Nanobody variants against a Paenibacillus HPr domain-containing protein

Target, the HPr domain-containing protein from Paenibacillus: MKKTFIVKNTDGLHYRPASLIVEIAQQAPCSLKLIKEGKTANPASMMSILKLGVKYGEAITIETEGDHAESILDAIGRIIETNEE

Starting nanobody, numbered sequentially along the chain: QVQLVESGGGLVQAGDSLRLSCAASGRTSSSAAMGWFRQALGKEREFVAVIIGSVGVTYYTDSVKGRFTISRDNAKNTVYLQMNSLKPEDTAVYYCARSKGNRKLGSRPTDWNAYWGQGTQVTVSS

Predicted structure:
Amino acid sequence: MKKTFIVKNTDGLHYRPASLIVEIAQQAPCSLKLIKEGKTANPASMMSILKLGVKYGEAITIETEGDHAESILDAIGRIIETNEE
Amino acid sequence: QVQLVESGGGLVQAGDSLRLSCAASGRTSSSAAMGWFRQALGKEREFVAVIIGSVGVTYYTDSVKGRFTISRDNAKNTVYLQMNSLKPEDTAVYYCARSKGNRKLGSRPTDWNAYWGQGTQVTVSS
């Protein structure tokens, strides 16, 4: 499944929100991708997320497939849409 | 070494609530998944609920959604399972598990590569 979220961290998907995403993605029971403007990133890799260069106010798409995919997608989306740590 | 101690099991009637606790000791990480499995007499141990990561992402097996809630107190190094609207089918030994954090979680106990508690019995009579 796929959903698109608007980044609301004022510094974008920088080190702190990226680290929270990595924690989830490394253990999640489903496959995950982050997609920005046709580029894909592995959300289990800090460097992969940071290379997307996603800034405040930009759209990013989360794609999940497999067991509990909806729960995991929504959790990562909340990190992206929340300006907190 | 991580040690896990479950508590809070008991005998209750259908419709009642129970709260299970799992206290962890030793070296722990707030990002590692903790969860609950259960094993009914004559059946395989099955996944119930998990909490993952420092933000506390949760998901559940379908038969307990809306009735059970997993939560965590990091200051006490403890994970809880609030079990509401209990049914006789929930009767089982409940085991706490803590993933070592080095692989994706699955529904099978062996997929977790985990530390395990000794279990606590929950019995729900009609």
């Amino acid at each position: 499944m796929k959903k698109t979220f608007i980044v609301k961290n004022t510094d974008g998907l920088h080190y702190r929100p990226a680290s929270l995403i990595v924690e989830i993605a490394q253990q999640a029971p489903c496959s995950l991708k982050l997609i920005k403007e046709g580029k894909t990133a592995n959300p289990a890799s800090m460097m992969s997320i940071l290379k997307l260069g996603v800034k405040y106010g930009e759209a990013i798409t989360i794609e999940t497939e497999g067991d509990h995919a909806e729960s995991i997608l929504d959790a990562i989306g909340r990190i992206i849409e929340t300006n907190e740590e | 070494q991580v040690q896990l101690v479950e508590s809070g099991g008991g005998l209750v009637q259908a419709g009642d609530s129970l709260r299970l606790s799992c206290a962890a000791s030793g070296r722990t990480s707030s990002s590692a998944a903790m969860g609950w499995f259960r094993q009914a007499l004559g059946k395989e141990r099955e996944f119930v609920a998990v909490i993952i990561g420092s933000v506390g992402v949760t998901y559940y097996t379908d038969s307990v959604k809306g009735r059970f809630t997993i939560s965590r107190d990091n200051a006490k190094n403890t994970v809880y399972l609030q079990m509401n609207s209990l049914k006789p089918e929930d009767t089982a030994v409940y085991y706490c598990a803590r993933s070592k954090g080095n692989r994706k979680l699955g529904s099978r106990p062996t997929d977790w590569n985990a530390y395990w508690g000794q279990g606590t019995q929950v019995t729900v009579s009609s």

All structures and binding effects described here were predicted, and none was measured.

1. The first mutant was Ser54Gly/Tyr59Val, in the binder's CDR2. Ser54 had hydrogen-bonded to target Glu23, and Tyr59 had packed against target Pro29, His68 and Ile72. Computed binding went down. Gly54 kept only a backbone bond, and Val59 reached target His68 and Ser71 but neither Pro29 nor Ile72. Removing a hydroxyl and an aromatic ring probably cost both polar and nonpolar contact.

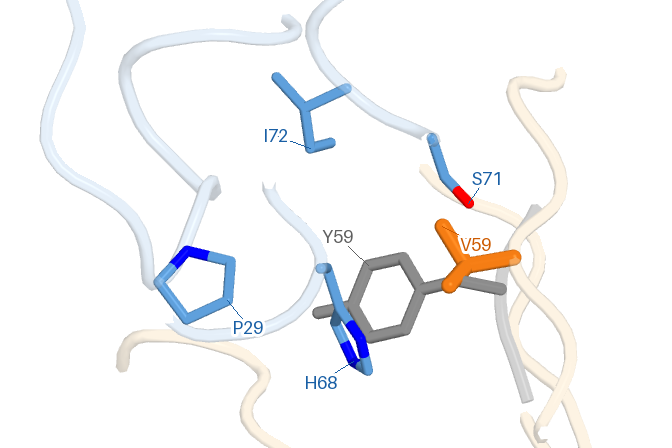
Tyr59Val beside target Pro29, His68, Ser71 and Ile72, with the old side chain gray, the new one orange and target residues blue. The close-ups each come from a single predicted structure, whose polar contacts are dashed; a bond that most other predictions lack is treated as absent in the text.

2. In Ala32Ile/Leu105Ile, CDR1's Ala32 had only grazed target Gln27, while CDR3's Leu105 had packed against it and shared a backbone hydrogen bond with it. Predicted affinity was essentially unchanged, and the starting design remained the incumbent, the best so far. Both isoleucines reproduced the old contacts, suggesting that these positions tolerated a branched aliphatic side chain.

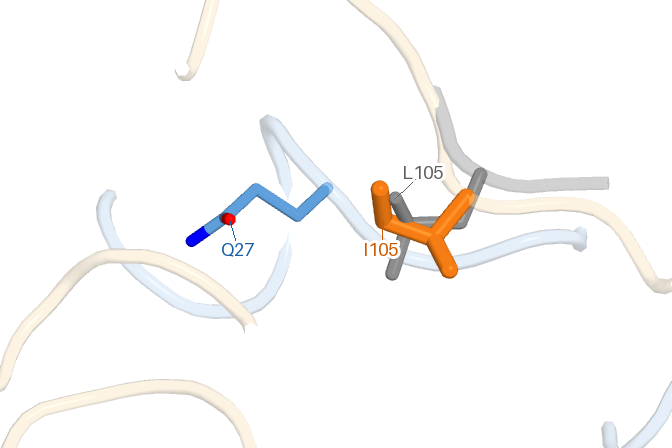
Leu105Ile beside target Gln27.

3. Ser31Lys/Lys104Met replaced a serine that touched target Glu23 and Gln27 and a lysine that hydrogen-bonded to the backbone of target Ala25, Ala28 and Cys30. The pair was expected to reduce affinity. Lys31 formed a salt bridge with Glu23, and Met104 packed on target Pro29 and Cys30, with a backbone bond to Gln26. These gains may not have repaid the loss of an amine suited to backbone carbonyls.

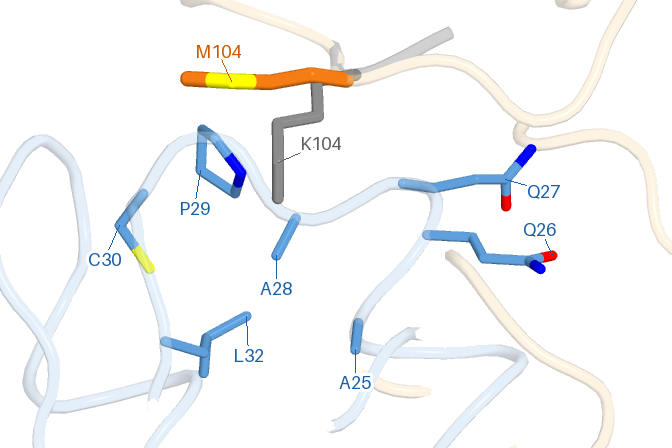
Lys104Met beside the target stretch from Ala25 to Cys30.

4. Ala33Leu/Tyr59Phe altered an alanine with a backbone bond to target Gln27 and the tyrosine lying against target Pro29, His68 and Ile72. Computed binding fell sharply. The complex could not be modelled reliably, so crowding by leucine and loss of the tyrosine hydroxyl remained only possible causes.

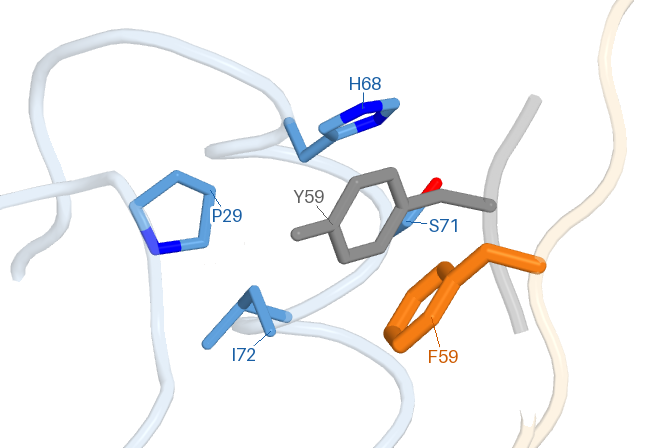
Tyr59Phe with target Pro29, His68, Ser71 and Ile72.

5. Next came Ile52Leu/Lys104Phe. Ile52 had rested on target Gln27, and Lys104 had bonded to the backbone of target Ala25, Ala28 and Cys30. Computed binding went down. Leu52 packed on target Ile24 instead, and Phe104 on Ala28 and Pro29. As with methionine, nonpolar contact at 104 may have been a poor exchange for hydrogen bonds, though Leu52 could also have contributed.

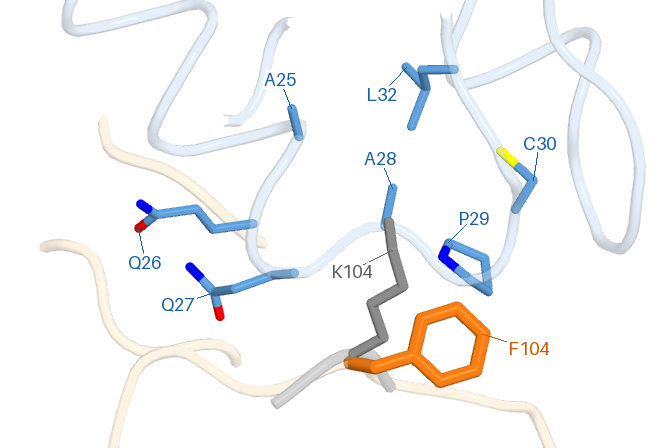
Lys104Phe near target Ala25, Ala28, Pro29 and Cys30.

6. Ile52Met/Ser54Thr changed the isoleucine on target Gln27 and the serine bonded to target Glu23. This mutant was expected to enhance affinity and became the incumbent. Met52 packed on target Ile24, while Thr54 kept the Glu23 bonds and added contact with target Leu20. Binder residues Ser31 and Ala33 lost their bonds to Gln27, but Ser31 gained one to Glu23. Threonine plausibly suited this helix by offering a hydroxyl to the acid and a methyl to the leucine, although its share could not be separated from methionine's.

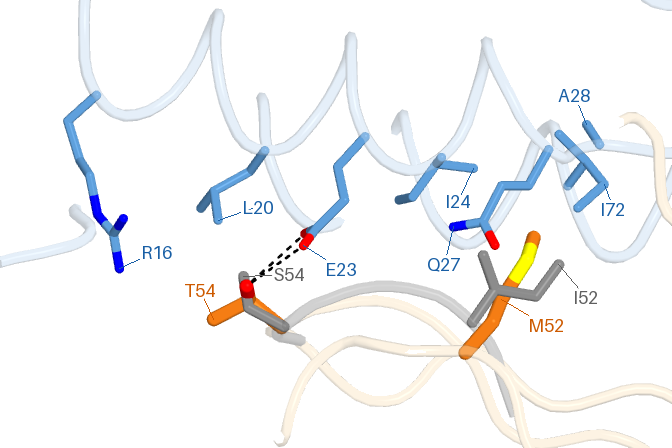
Ser54Thr and Ile52Met against target Leu20, Glu23, Ile24 and Gln27.

7. Met52Val/Thr54Val revisited those positions, then in contact with target Ile24, Leu20 and Glu23. Computed binding dropped steeply. The binder shifted, Val52 hardly reached target Gln27, and Val54 kept only a backbone bond to Glu23. Valine resembles threonine in shape but has no hydroxyl, and it is shorter than methionine, so both bonding and reach probably suffered.

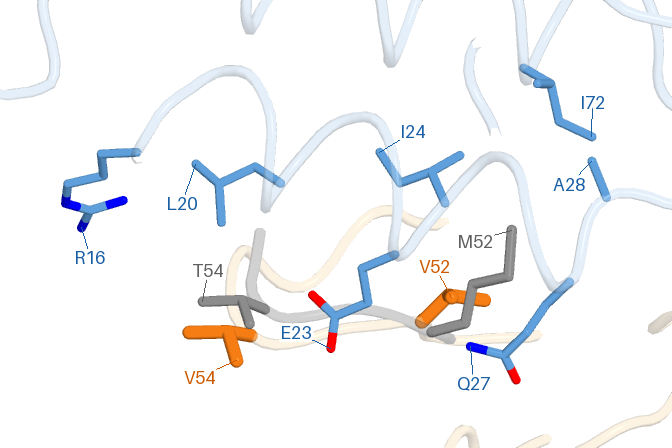
Thr54Val and Met52Val near target Leu20, Glu23, Ile24 and Gln27.

8. Asn102Arg/Arg103His lay in CDR3, where Asn102 had hydrogen-bonded to target Gln26 and Arg103 had brushed Gln26 and Gln27. Computed binding went up, and both replacements were carried forward. Arg102 kept the Gln26 bond and also packed along target Glu23 and Gln27, and binder Lys104 gained a backbone bond to Gln26. His103 stayed peripheral. A long cationic side chain near the glutamate was the likelier, though untested, source of the gain.

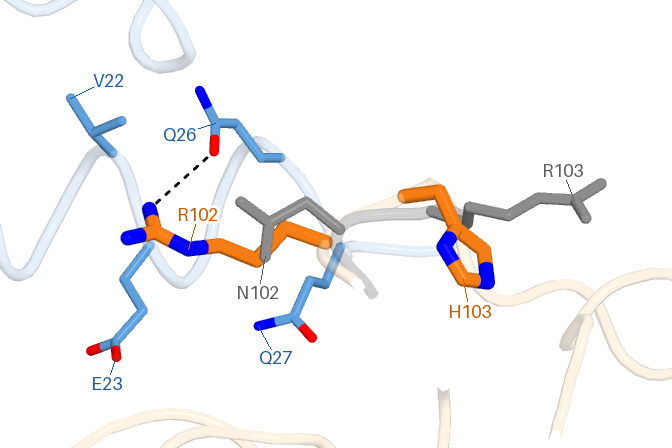
Asn102Arg and Arg103His beside target Glu23, Gln26 and Gln27.

9. Tyr59Lys/Leu105Phe exchanged the ring on target Pro29, His68 and Ile72 and the leucine on target Gln27. It was expected to reduce affinity greatly. No dependable binding arrangement emerged, leaving it open whether a charge at 59, extra bulk at 105 or both were responsible.

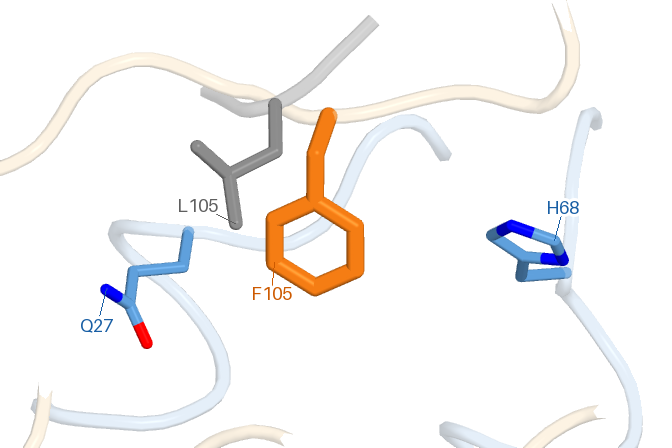
Leu105Phe with target Gln27 and His68.

10. In Tyr59Phe/Ser99Phe, the tyrosine had covered target Pro29, His68 and Ile72, and Ser99 had scarcely touched target Gln27. Computed binding went far down. Phe59 preserved the packing and Phe99 added none, but binder Arg102 lost its hold on target Glu23, Gln26 and Gln27. Bulk at 99 may have disturbed CDR3, though the missing hydroxyl at 59 could not be excluded.

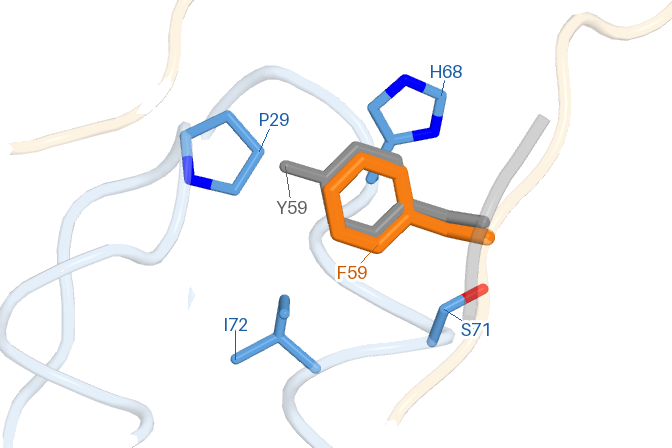
Tyr59Phe against target Pro29, His68 and Ile72.

11. Gly53Arg/Leu105Ile replaced a glycine at the margin of target Glu23 and Gln27, along with the leucine on Gln27. A large reduction in affinity was expected. Ile105 kept the leucine's contacts, Arg53 found no stable partner, and binder Thr54 left target Leu20. Since Leu105Ile had been tolerated in mutant 2, arginine was the likelier cause, perhaps by distorting CDR2.

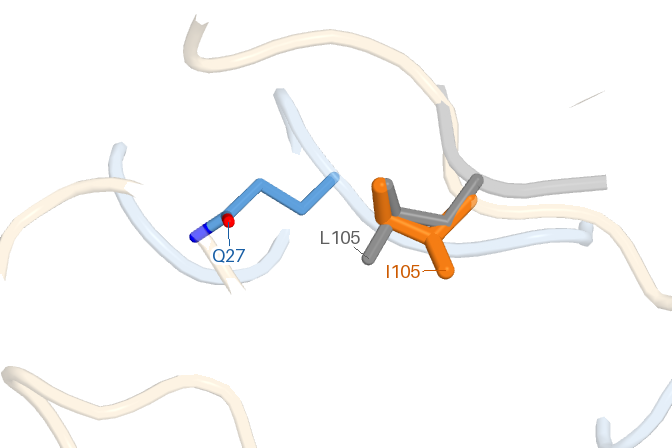
Leu105Ile next to target Gln27.

12. Ser99Gly/Leu105Met changed two neighbors of target Gln27, the serine barely in contact and the leucine packed against it. Computed binding declined. Gly99 made no lasting contact, and Met105 kept the backbone bond but lost the packing. Binder Ser31 and Ala33 regained their bonds to Gln27, evidently not enough to offset what may have been a looser CDR3.

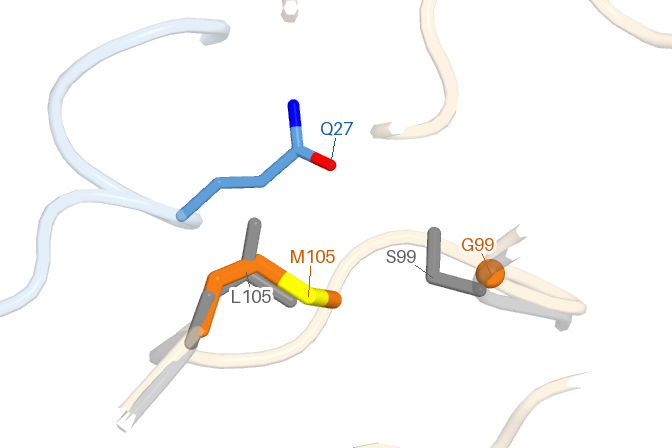
Leu105Met and Ser99Gly around target Gln27.

13. With Gly53Asp/Tyr59Trp, the replacements fell on the glycine near target Glu23 and Gln27 and the tyrosine on target Pro29, His68 and Ile72. The mutant was expected to reduce affinity. Trp59 kept those partners, but binder Thr54 lost its Leu20 packing and side-chain bond to Glu23, while binder Val55 gained contacts with target Glu23 and Ile24. Again, a side chain at 53 may have rearranged the loop, here also bringing like charges together.

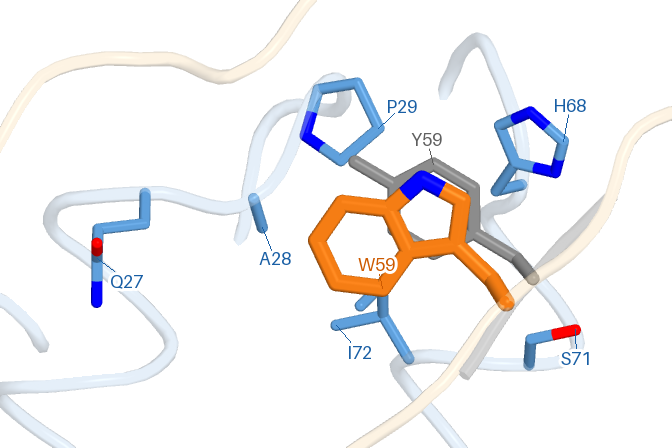
Tyr59Trp against target Pro29, His68 and Ile72.

14. Ser31Asn/Ser99Ala replaced one serine hydrogen-bonded to target Glu23 and another just touching target Gln27. Computed binding went up, making this mutant the incumbent. Yet Asn31 only skimmed Glu23, Ala99 had no persistent contact, and binder Lys104 lost its bonds to the backbone of target Gln26, Ala28 and Cys30. The contacts did not explain the gain, which also cast doubt on how much those lysine bonds mattered.

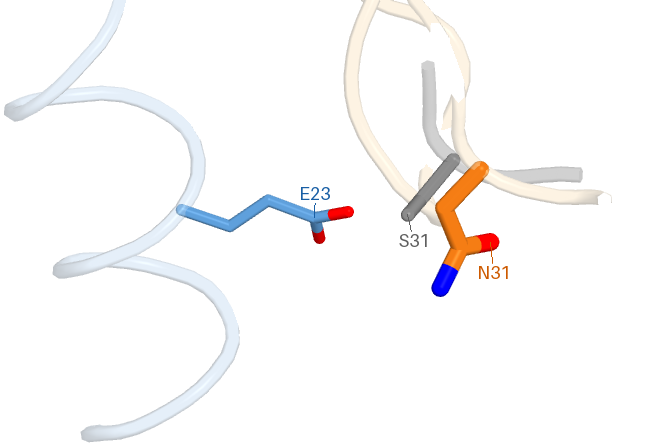
Ser31Asn beside target Glu23.

15. Met52Ile/His103Arg restored two starting residues. Met52 by then spanned target Ile24 and Gln27, whereas His103 barely met target Gln26 and Gln27. Computed binding fell sharply. Ile52 touched only Ile24 and Arg103 stayed peripheral, although binder Lys104 recovered bonds to target Ala28 and Cys30. Methionine's flexible reach may have been important, but the small contact changes did not account well for so large a drop.

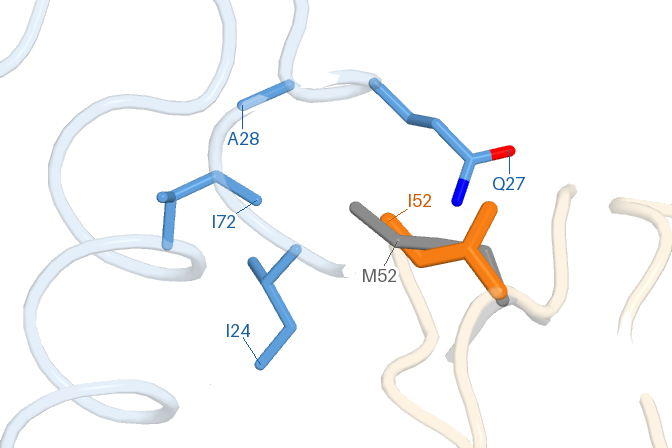
Met52Ile near target Ile24 and Gln27.

16. Gly53Val/Tyr59Asn altered the glycine bordering target Glu23 and Gln27 and the ring on target Pro29, His68 and Ile72. Affinity was expected to be much reduced. The predicted arrangement was too uncertain to interpret, though branching could have strained the loop and asparagine offered little nonpolar surface.

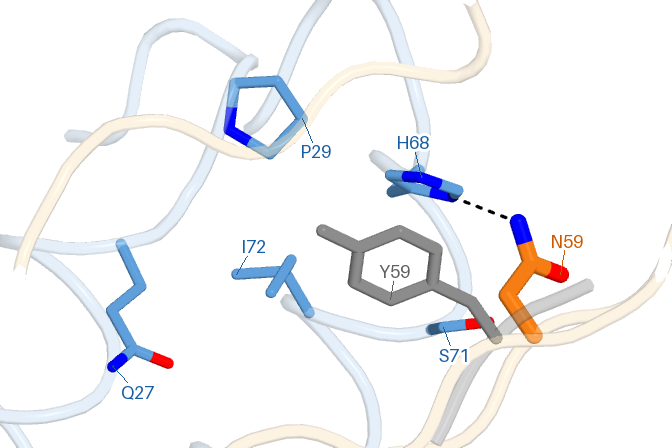
Tyr59Asn with target Pro29, His68 and Ile72.

17. In Met52Val/Tyr59His, the methionine had contacted target Ile24 and Gln27, and the tyrosine target Pro29, His68 and Ile72. Computed binding went down steeply. Val52 retained only Gln27, while His59 hydrogen-bonded to target His68 and Ser71 but left Pro29 and Ile72. The new polar contacts apparently could not replace the hydrophobic packing lost at both positions.

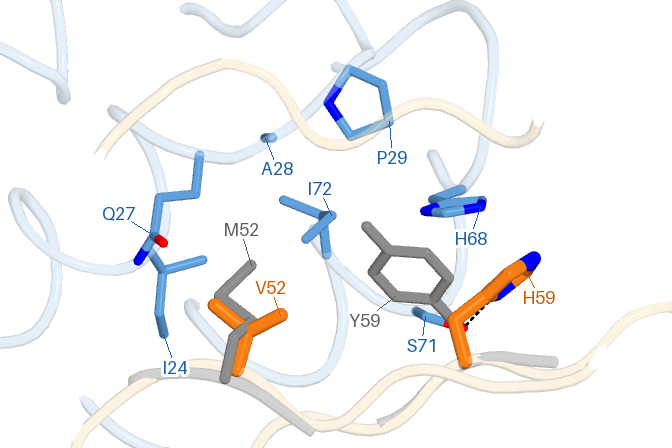
Tyr59His and Met52Val near target Ile24, Gln27, Pro29, His68, Ser71 and Ile72.

18. Val57Ile/Tyr59Trp enlarged the valine on target Ile24 and Ala75 and the tyrosine on target Pro29, His68 and Ile72. This was expected to reduce affinity. The binder moved: Ile57 lost Ala75, Trp59 traded Pro29 for target Ser71, and binder Met52 and Thr54 left Ile24 and Leu20, respectively. The added bulk probably displaced a closely fitted surface.

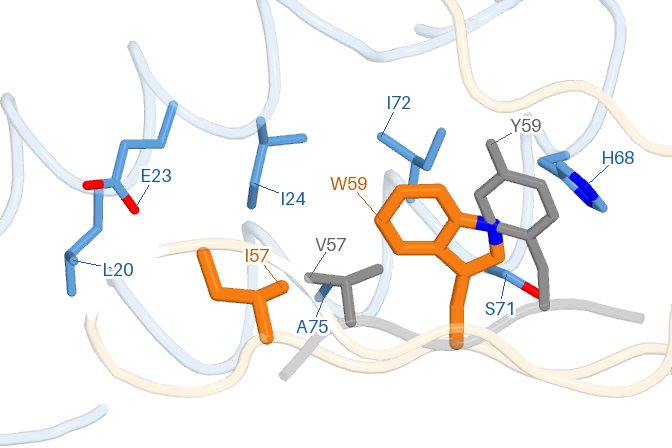
Tyr59Trp and Val57Ile by target Ile24, His68, Ser71, Ile72 and Ala75.

19. Ala33Pro/Val55Phe replaced an alanine by then only grazing target Gln27 and a valine packed on target Leu20. Computed binding went down. Pro33 packed against Gln27, while Phe55 lay on target Arg78 and Ile79 instead of Leu20. The ring may have been too large for the valine's site, or proline may have constrained the backbone unfavorably.

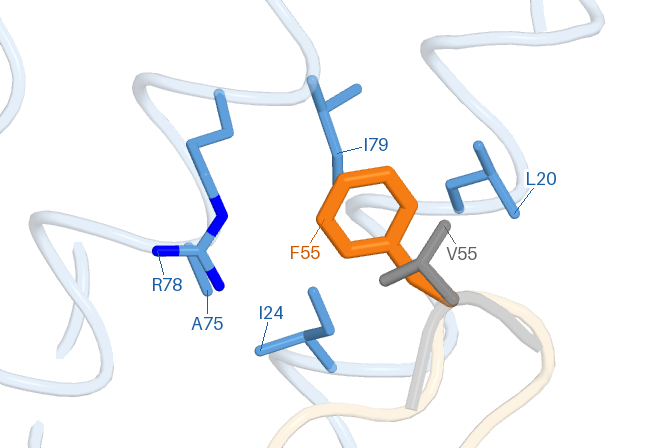
Val55Phe near target Leu20, Arg78 and Ile79.

The best design was mutant 14, carrying Ser31Asn/Ile52Met/Ser54Thr/Ser99Ala/Asn102Arg/Arg103His. It was expected to enhance affinity greatly over the start, and its interface was modelled with confidence.

Final nanobody: QVQLVESGGGLVQAGDSLRLSCAASGRTSSNAAMGWFRQALGKEREFVAVIMGTVGVTYYTDSVKGRFTISRDNAKNTVYLQMNSLKPEDTAVYYCARAKGRHKLGSRPTDWNAYWGQGTQVTVSS

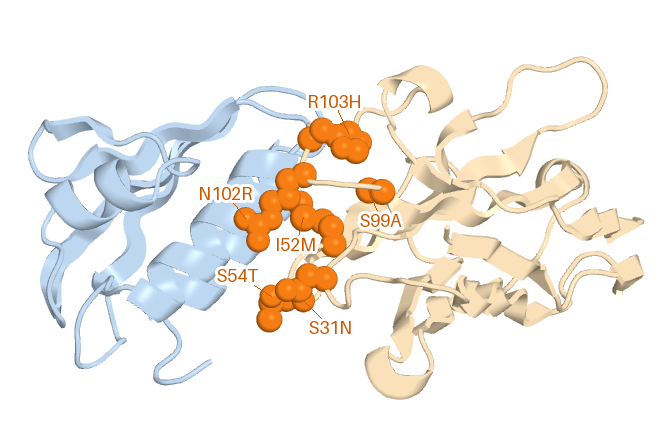
The final complex, with the target pale blue, the binder pale orange and side chains that differ from the start as orange spheres.

The predictions favored a binder whose CDR2 fitted closely over the target's helices: flexible Met52 across target Ile24 and Gln27, Thr54 with a hydroxyl for Glu23 and a methyl for Leu20, and compact valines at 55 and 57 on Leu20, Ile24 and Ala75. Binder Tyr59 covered target Pro29, His68 and Ile72. In CDR3, they favored long, cationic Arg102, which in the final model formed a salt bridge with target Glu23 and a hydrogen bond with Gln26. Binder Lys104 lay on target Pro29, and a branched aliphatic residue at 105 packed on Gln27 while bonding to its backbone.

The predictions disfavored mutants with any replacement tried for binder Gly53 or Tyr59, valine at 52, no hydroxyl at 54, more bulk at 55 or 57, phenylalanine or glycine at 99, or a nonpolar residue at 104. Because every replacement was tested with a partner, these preferences were inferred rather than isolated.